Substitutions in a minibinder against UPF0225 protein XA26_19270

The target is UPF0225 protein XA26_19270 from Actinomycetota, or possibly one domain of it.

Target sequence: MTDHPCPCGTGLPYDECCGPLHSGARQAATAVALMRSRFSAFALGDVDYLLTSWHPDSRPSELSLDEDIVWRRLQIVDAEAGGEESTDGVVEFRAQYVHDGKRHILHERSRFERVKGRWRYLDGQIYE

Starting binder, 75 residues: QERIFRQFRVRYIDKDGNRRSVALALAYEAGENGQTPLEAIRDKVIALEKSGATIESIELIVFDEAEKKELEALQ

A model of the two together, with the target as the first chain:
Amino acid sequence: MTDHPCPCGTGLPYDECCGPLHSGARQAATAVALMRSRFSAFALGDVDYLLTSWHPDSRPSELSLDEDIVWRRLQIVDAEAGGEESTDGVVEFRAQYVHDGKRHILHERSRFERVKGRWRYLDGQIYE
Amino acid sequence: QERIFRQFRVRYIDKDGNRRSVALALAYEAGENGQTPLEAIRDKVIALEKSGATIESIELIVFDEAEKKELEALQ
């Protein structure tokens, strides 16, 4: 587990990539880093991390993940703002998943904001 | 089949009177031979109602604008 490549696709081991973010040992420095950490959390079923990384204004009381989805690959397509000195950002990505033995692509543009210094996920808009 | 991953937020009042919400991140088959958005989440909605919850609203968190408009029109 700890030796496995991080699901987010950086090529680093999980423990050197998203793992410290999931444990709380480190915080995401950029919107892209938060996006990668949330993709890894989806892939690992880490509901608690997904909820805590959600913007409090839009955070649900609970989150239900479809157990039949296997997240396979994340590609960051573009980023607007979202740097270490920014307070908001947008990340466009393509995420590959498998459902019922078939491969699918989620192409989404997600919005992020800092809340008390920490990046949080707001929502996203799906592309065709 | 096409676009099948969506995230919904169901806002409800539970049996004790507390306002709550659940996000549902799921895949479903859409299109001519597939499900509507409401069909895709029907089992969760039924389970909430059986638990004594009163549904206040259903919305798309991750959305296509056309689908968002269609879902709002059904409520």

The site offers exposed strand edges around target Glu62 to Asp66 and Gly124 to Ile126, along with a hydrophobic patch formed by target Ile69, Trp71, Tyr97 and Leu106. All complexes here are modeled, and every binding outcome is a prediction drawn from them, not a measurement. Substitutions are always in the binder, and each mutant is compared with the current lead, initially the starting design.

1. The first mutant combines Arg19 to Glu, Leu24 to Tyr, Ala27 to Arg and Val62 to Asp. Arg19 has no lasting contact, Leu24 grazes target Ser64, Ala27 meets target Asp66 and Ile69, and Val62 rests on target Glu108 and Ile126. The result is a large predicted loss, with no reliable binding pose. Repulsion between the new Asp62 and target Glu108 is one possible contributor.

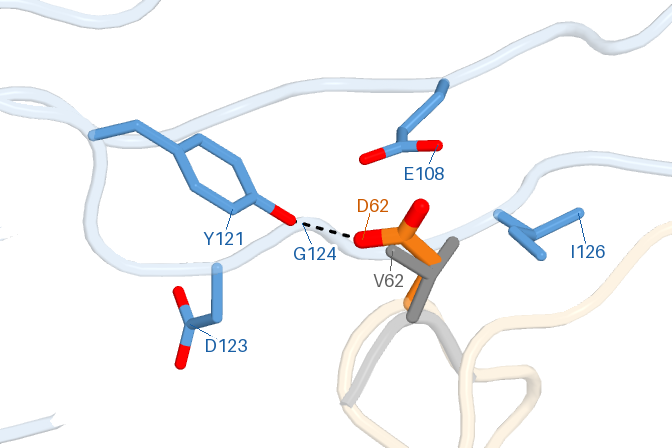
Binder Val62 to Asp, with the old side chain gray, the new one orange, and target residues including Glu108 and Ile126 blue. These views use one predicted model apiece and draw its polar contacts as dashes; the description keeps to bonds found in a majority of the models.

2. Phe5 to Leu is paired with Glu29 to Leu. Phe5, on the binder's first strand, sits among target Ile69, Trp71, Tyr97 and Leu106, while Glu29 makes no consistent contact. A large predicted loss follows, and the binder's placement becomes uncertain. Leucine probably cannot cover this patch as the aromatic ring does, though that substitution is not tested alone.

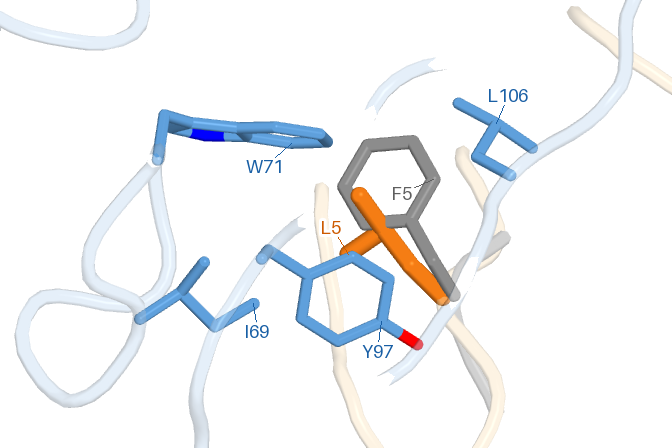
Binder Phe5 to Leu, with target Ile69, Trp71, Tyr97 and Leu106.

3. Next come Ile4 to Val and Ala23 to Phe. Ile4 brushes target Tyr97. Ala23, on the second strand, lies against target Pro60 and Leu63 and pairs its backbone with target Glu62 and Ser64. The predicted loss is large, leaving no well-defined complex. A phenyl ring in a space suited to a methyl group may force the paired strands apart.

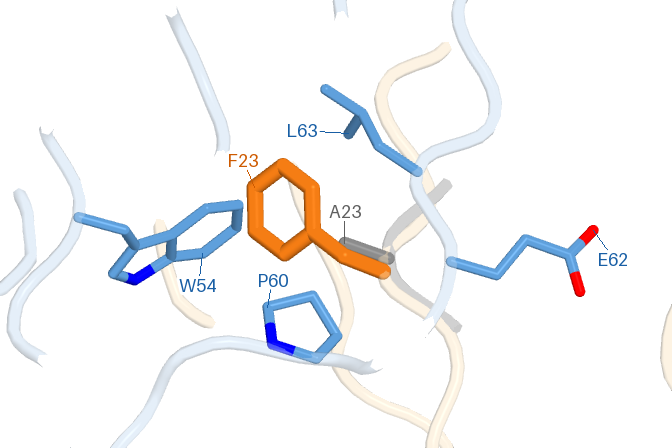
Binder Ala23 to Phe, with target Trp54, Pro60, Glu62 and Leu63.

4. Ala23 to Glu alone replaces the same methyl group beside target Pro60 and Leu63. This also brings a large predicted loss and an unresolved pose. Burying a charge is probably costly, but excess size is the simplest explanation that covers both glutamate and phenylalanine.

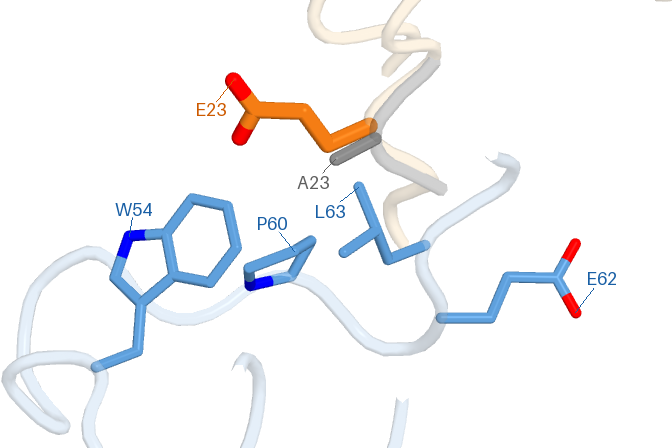
Binder Ala23 to Glu, with target Trp54, Pro60, Glu62 and Leu63.

5. This mutant carries Arg20 to His, Leu24 to Gln, Ala25 to Leu and Lys44 to Phe. Arg20 and Leu24 skim target Ser61 and Ser64 respectively, Ala25 pairs with the backbone of target Ser64 and Asp66, and helical Lys44 has no regular target partner. The set gives a large predicted loss and cannot be placed reliably. Leu25 may crowd the strand pairing.

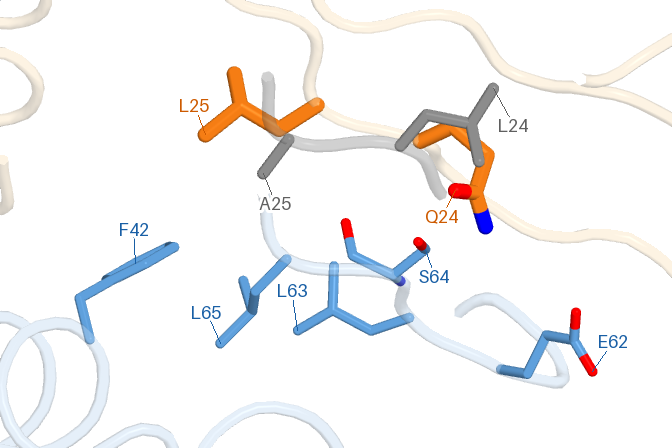
Binder Ala25 to Leu and Leu24 to Gln, overlaid on the earlier pose with target Phe42, Leu63, Ser64 and Leu65.

6. Arg9 to Trp accompanies Arg20 to Leu, Val62 to Ile and Glu65 to Gln. Arg9 hydrogen-bonds to the backbone of target Ser58, Arg20 grazes target Ser61, Val62 contacts target Glu108 and Ile126, and Glu65 lacks a persistent contact. The prediction is a large loss, without a settled pose. Tryptophan is unlikely to reproduce the hydrogen bond made by the long, flexible arginine, which may be part of the cost.

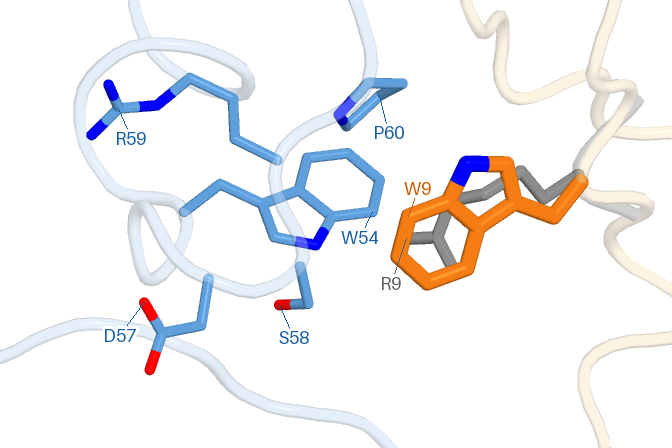
Binder Arg9 to Trp, overlaid on the earlier pose with target Trp54, Ser58 and Pro60.

7. The substitutions are Ile4 to Gly, Arg9 to Trp, Leu24 to Met and Leu26 to Arg. Ile4 and Leu24 lightly touch target Tyr97 and Ser64, Arg9 bonds to target Ser58, and Leu26 leans on target Asp66. Together they produce a large predicted loss and an ill-defined complex. Trp9 is again a suspect, and glycine could also loosen the first strand.

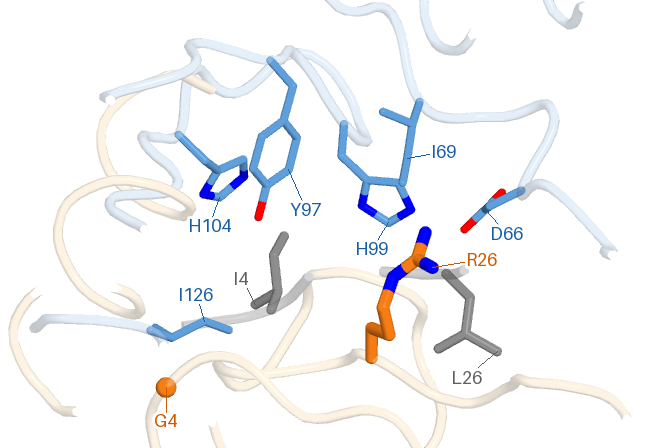
Binder Leu26 to Arg and Ile4 to Gly, overlaid on the earlier pose with target Asp66, Ile69 and Tyr97.

8. Val22 to Trp, Ala25 to Gly, Leu26 to Tyr and Phe63 to Leu are made together. Val22, Ala25 and Leu26 run along target Glu62, Ser64 and Asp66, while loop residue Phe63 meets target Gly124 and Gln125. The mutant shows a large predicted loss, with no dependable placement. Glycine's flexibility may weaken the paired strand, but the causes cannot be separated.

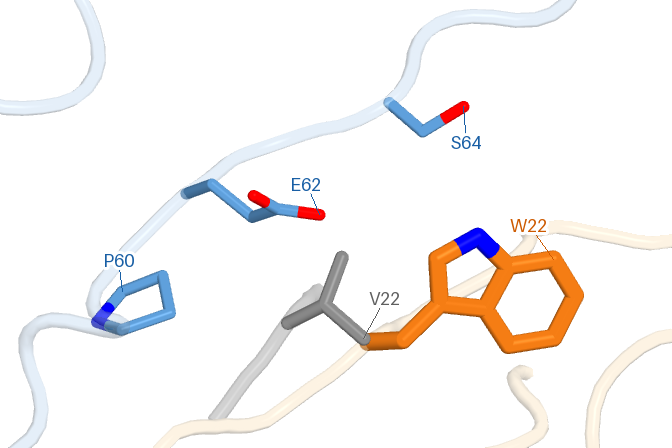
Binder Val22 to Trp, overlaid on the earlier pose with target Pro60, Glu62 and Ser64.

9. Leu24 to Tyr alone changes a second-strand residue that only grazes target Ser64. It yields a large predicted gain and becomes the current lead. Tyr24 lies against target Ser64, and Leu26 leaves target Asp66. In the binder's loop, Ile61 gains a backbone hydrogen bond with target Gly124, and Phe63 settles against target Asp123 and Gly124. Tyrosine suits strands and offers a broad face, so it may steady the whole pose. The loss in mutant 1 evidently involves its other substitutions.

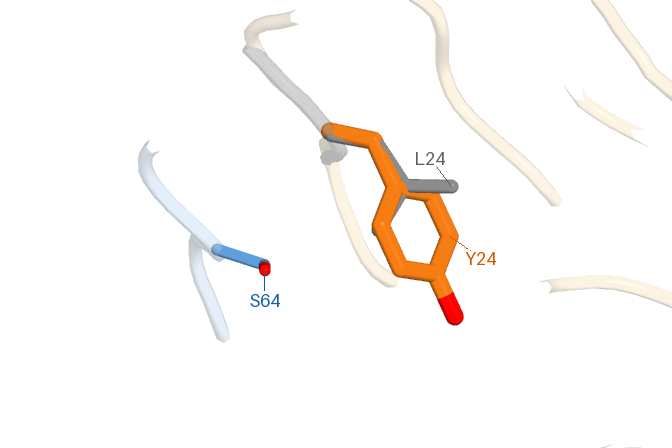
Binder Leu24 to Tyr, with target Ser64.

10. Val22 to Asn, Tyr24 to Ser, Ala25 to Asn and Val62 to Arg follow. The three strand residues contact target Glu62, Ser64 and Leu65 respectively, and Val62 touches target Glu108 and Ile126. There is a large predicted loss, and no trustworthy pose emerges. Removing the tyrosine ring likely contributes, while Asn25 and Arg62 may be too large for their places.

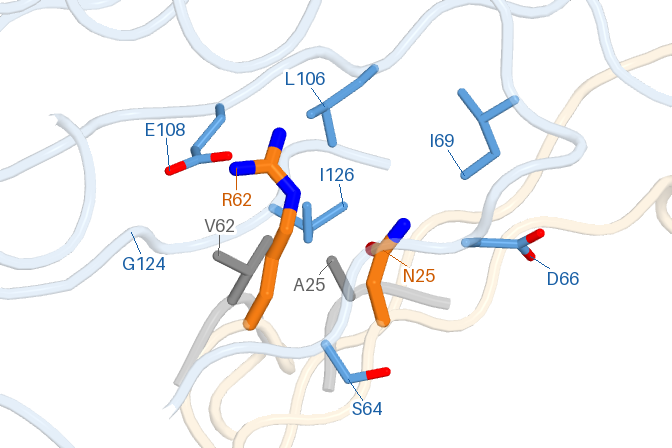
Binder Ala25 to Asn and Val62 to Arg, overlaid on the earlier pose with target Ser64, Asp66, Glu108 and Ile126.

11. Ala27 to Arg joins Ile61 to Glu. Ala27 bonds through its backbone to target Asp66 and nestles by target Ile69 and His99. Ile61 rests on target Trp54 and pairs with target Gly124. The outcome is a large predicted loss, with the binding mode undetermined. Both substitutions put charge where nonpolar side chains meet the target, so either could be responsible.

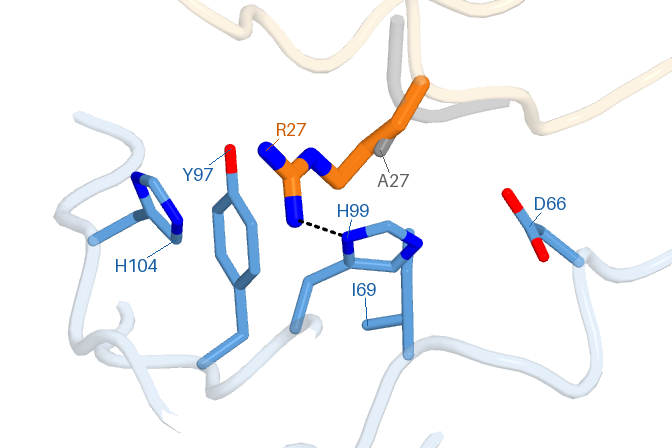
Binder Ala27 to Arg, with target Asp66, Ile69 and His99.

12. This mutant has Arg3 to His, Arg20 to Tyr, Ser21 to Val and Phe63 to Val. Arg3 contacts target His99 and His104, Arg20 skims target Ser61, and the Ser21 hydroxyl bonds to that residue's backbone. Phe63 lies along target Asp123 to Ile126. A large loss is predicted. His3 keeps the histidine contacts and Arg6 gains a salt bridge to target Glu128, but Val21 lacks the hydroxyl bond, and the loop loses its backbone pairing with target Gly124 and Ile126. The missing hydrogen bonds plausibly outweigh the additions.

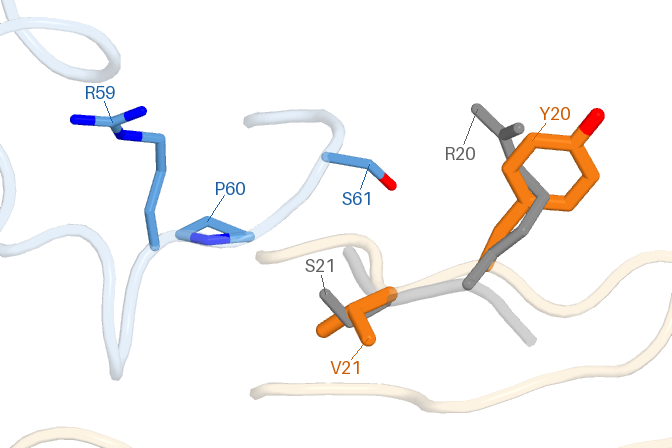
Binder Ser21 to Val and Arg20 to Tyr, with target Arg59, Pro60 and Ser61.

13. Glu2 to Arg and Arg3 to Leu alter the start of the first strand. Glu2 has no stable contact, whereas Arg3 hydrogen-bonds to target His99 and touches target His104. The pair gives a predicted gain and is carried forward as the current lead. Leu3 contacts both histidines without the hydrogen bond, and Arg2 just reaches target Glu128, although Phe5 loses its backbone bond to target Tyr97. The benefit could come from better charge matching, from nonpolar contact with the histidine rings, or from both.

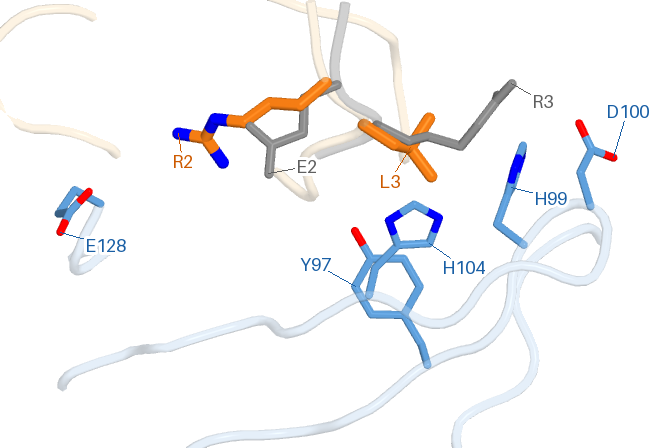
Binder Arg3 to Leu and Glu2 to Arg, with target His99, His104 and Glu128.

14. Asp64 to Thr changes a loop residue in marginal contact with target Ile126. It causes a large predicted loss. Thr64 meets target Glu128 and Val62 reaches target Gly124, but Ile61 loses its backbone bond to that glycine, and Phe63 no longer rests on target Asp123 and Gly124. Threonine branches close to the backbone, which may bend the loop out of its favored shape.

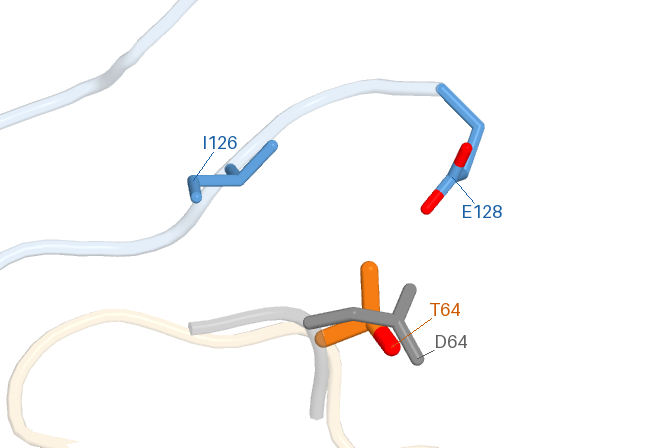
Binder Asp64 to Thr, with target Ile126 and Glu128.

15. Ile4 to Val is combined with Val62 to Thr, Phe63 to Gly and Asp64 to Met. Ile4 brushes target Tyr97, and the loop residues cover target Glu108 and Asp123 to Ile126. A predicted gain makes this the current lead. Thr62 keeps valine's contacts and adds target Gly124, Gly63 retains only the backbone pairing with target Ile126, and Met64 lies across target Ile126 and Glu128. Ile61 also reaches target Tyr121 and Asp123. A flexible glycine beside an unbranched methionine may let the loop seat more closely, though no single substitution can be credited.

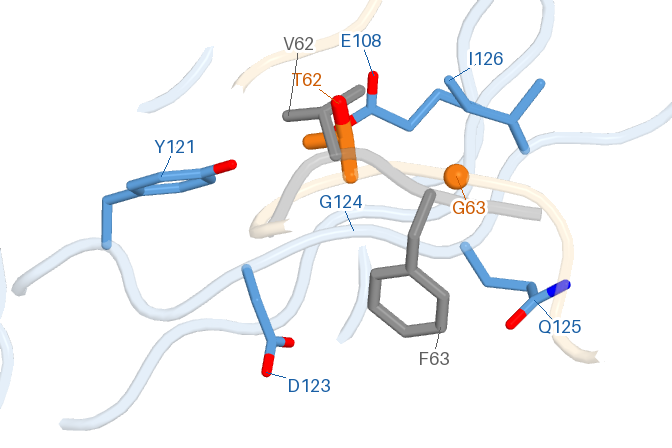
Binder Phe63 to Gly and Val62 to Thr, with target Glu108, Gly124, Gln125 and Ile126.

16. Val4 to Trp, Gln7 to Glu, Val22 to Ala and Gly63 to Asn come together. Val4 grazes target Tyr97, and Gln7 skirts target Phe42, Trp54 and Tyr121. Val22 touches target Glu62, and Gly63 pairs with target Ile126. The predicted loss is large. Glu7 bonds to target Tyr121 and Asn63 adds backbone bonds, yet Ser21 loses its pairing with target Glu62, and Lys68 its bond to target Gly124. Those breaks, or a charge beside aromatic residues, may matter, but the contacts give no clear explanation.

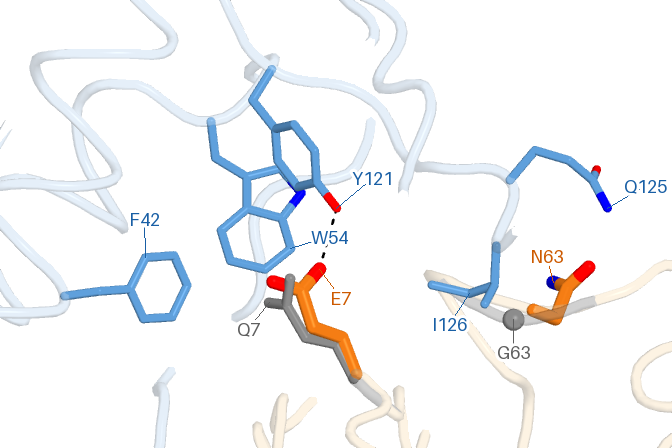
Binder Gly63 to Asn and Gln7 to Glu, with target Phe42, Trp54, Tyr121 and Ile126.

17. Ala25 to Arg replaces a residue that touches target Leu65 and pairs with target Ser64 and Asp66. The substitution leads to a large predicted loss. Arg25 preserves the pairing and reaches target Phe42 and Leu63, but Arg6 leaves target Ile126, and Ile61 leaves target Trp54 and Tyr121. Making room for the long, charged side chain seems to displace other parts of the binder.

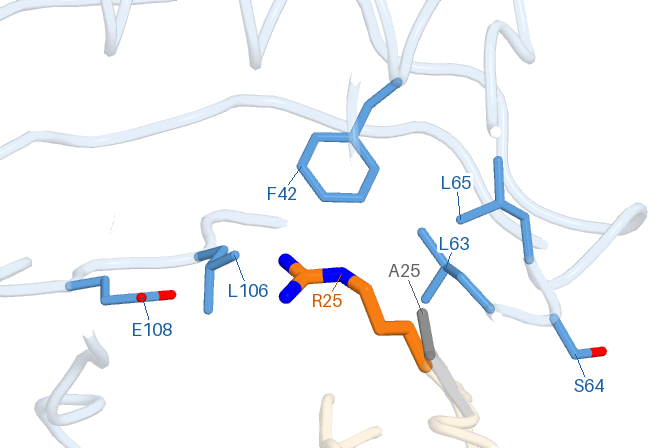
Binder Ala25 to Arg, with target Phe42, Leu63, Ser64 and Leu65.

18. Arg6 to Leu is made with Glu65 to Ser. Arg6 lies on target Ile126 and forms a salt bridge with target Glu128, while Glu65 skims target Gln125. This mutant registers a large predicted loss. Leu6 still touches target Ile126 but cannot form the salt bridge, a likely cost. Ala25 also parts from target Leu65, and Lys68 from target Gly124.

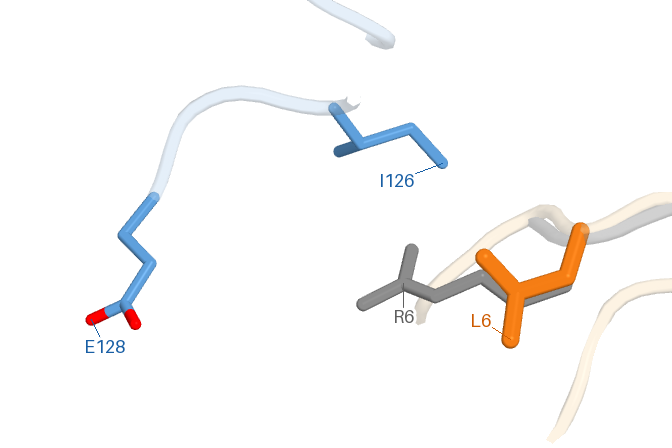
Binder Arg6 to Leu, with target Ile126 and Glu128.

The best design overall is mutant 15, a large predicted gain over the start, with a confidently modeled interface. It carries Glu2 to Arg, Arg3 to Leu, Ile4 to Val, Leu24 to Tyr, Val62 to Thr, Phe63 to Gly and Asp64 to Met.

Final sequence: QRLVFRQFRVRYIDKDGNRRSVAYALAYEAGENGQTPLEAIRDKVIALEKSGATIESIELITGMEAEKKELEALQ

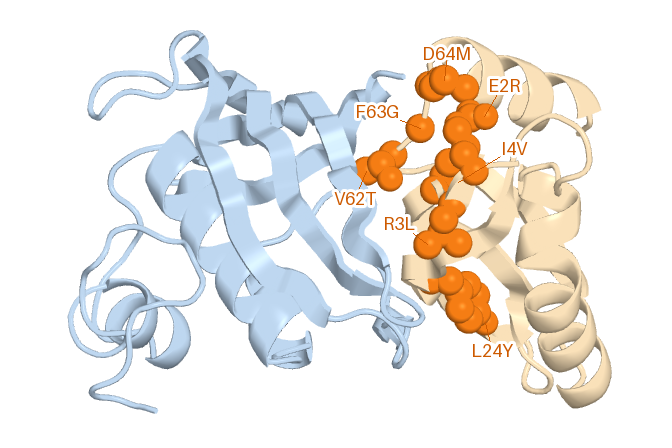
The final complex, with the target pale blue, the binder pale orange and side chains that differ from the start as orange spheres.

The predictions favor a binder that pairs its backbone with both target strand edges. Along target Ser61 to Asp66, they favor a hydrogen-bonding serine at binder position 21, small alanines at 23, 25 and 27, and tyrosine at 24. Single substitutions support the choices at 23, 24 and 25, making these the firmest lessons. Along target Gly124 to Ile126, the preferred binder loop has hydrophobic Ile61, a compact neutral valine or threonine at 62, and Gly63 together with Met64.

On the binder's first strand, the favored design places aromatic Phe5 in the hydrophobic patch, Leu3 against target His99 and His104, Arg2 and Arg6 beside target Glu128, and Arg9 within reach of the backbone of target Ser58. The predictions argue most directly against large or charged side chains at binder positions 23 and 25, and against threonine at 64 in the original loop. From combined substitutions, they also caution against charge at 27, 61 or 62, and against giving up the Phe5 ring or the arginines at 6 and 9.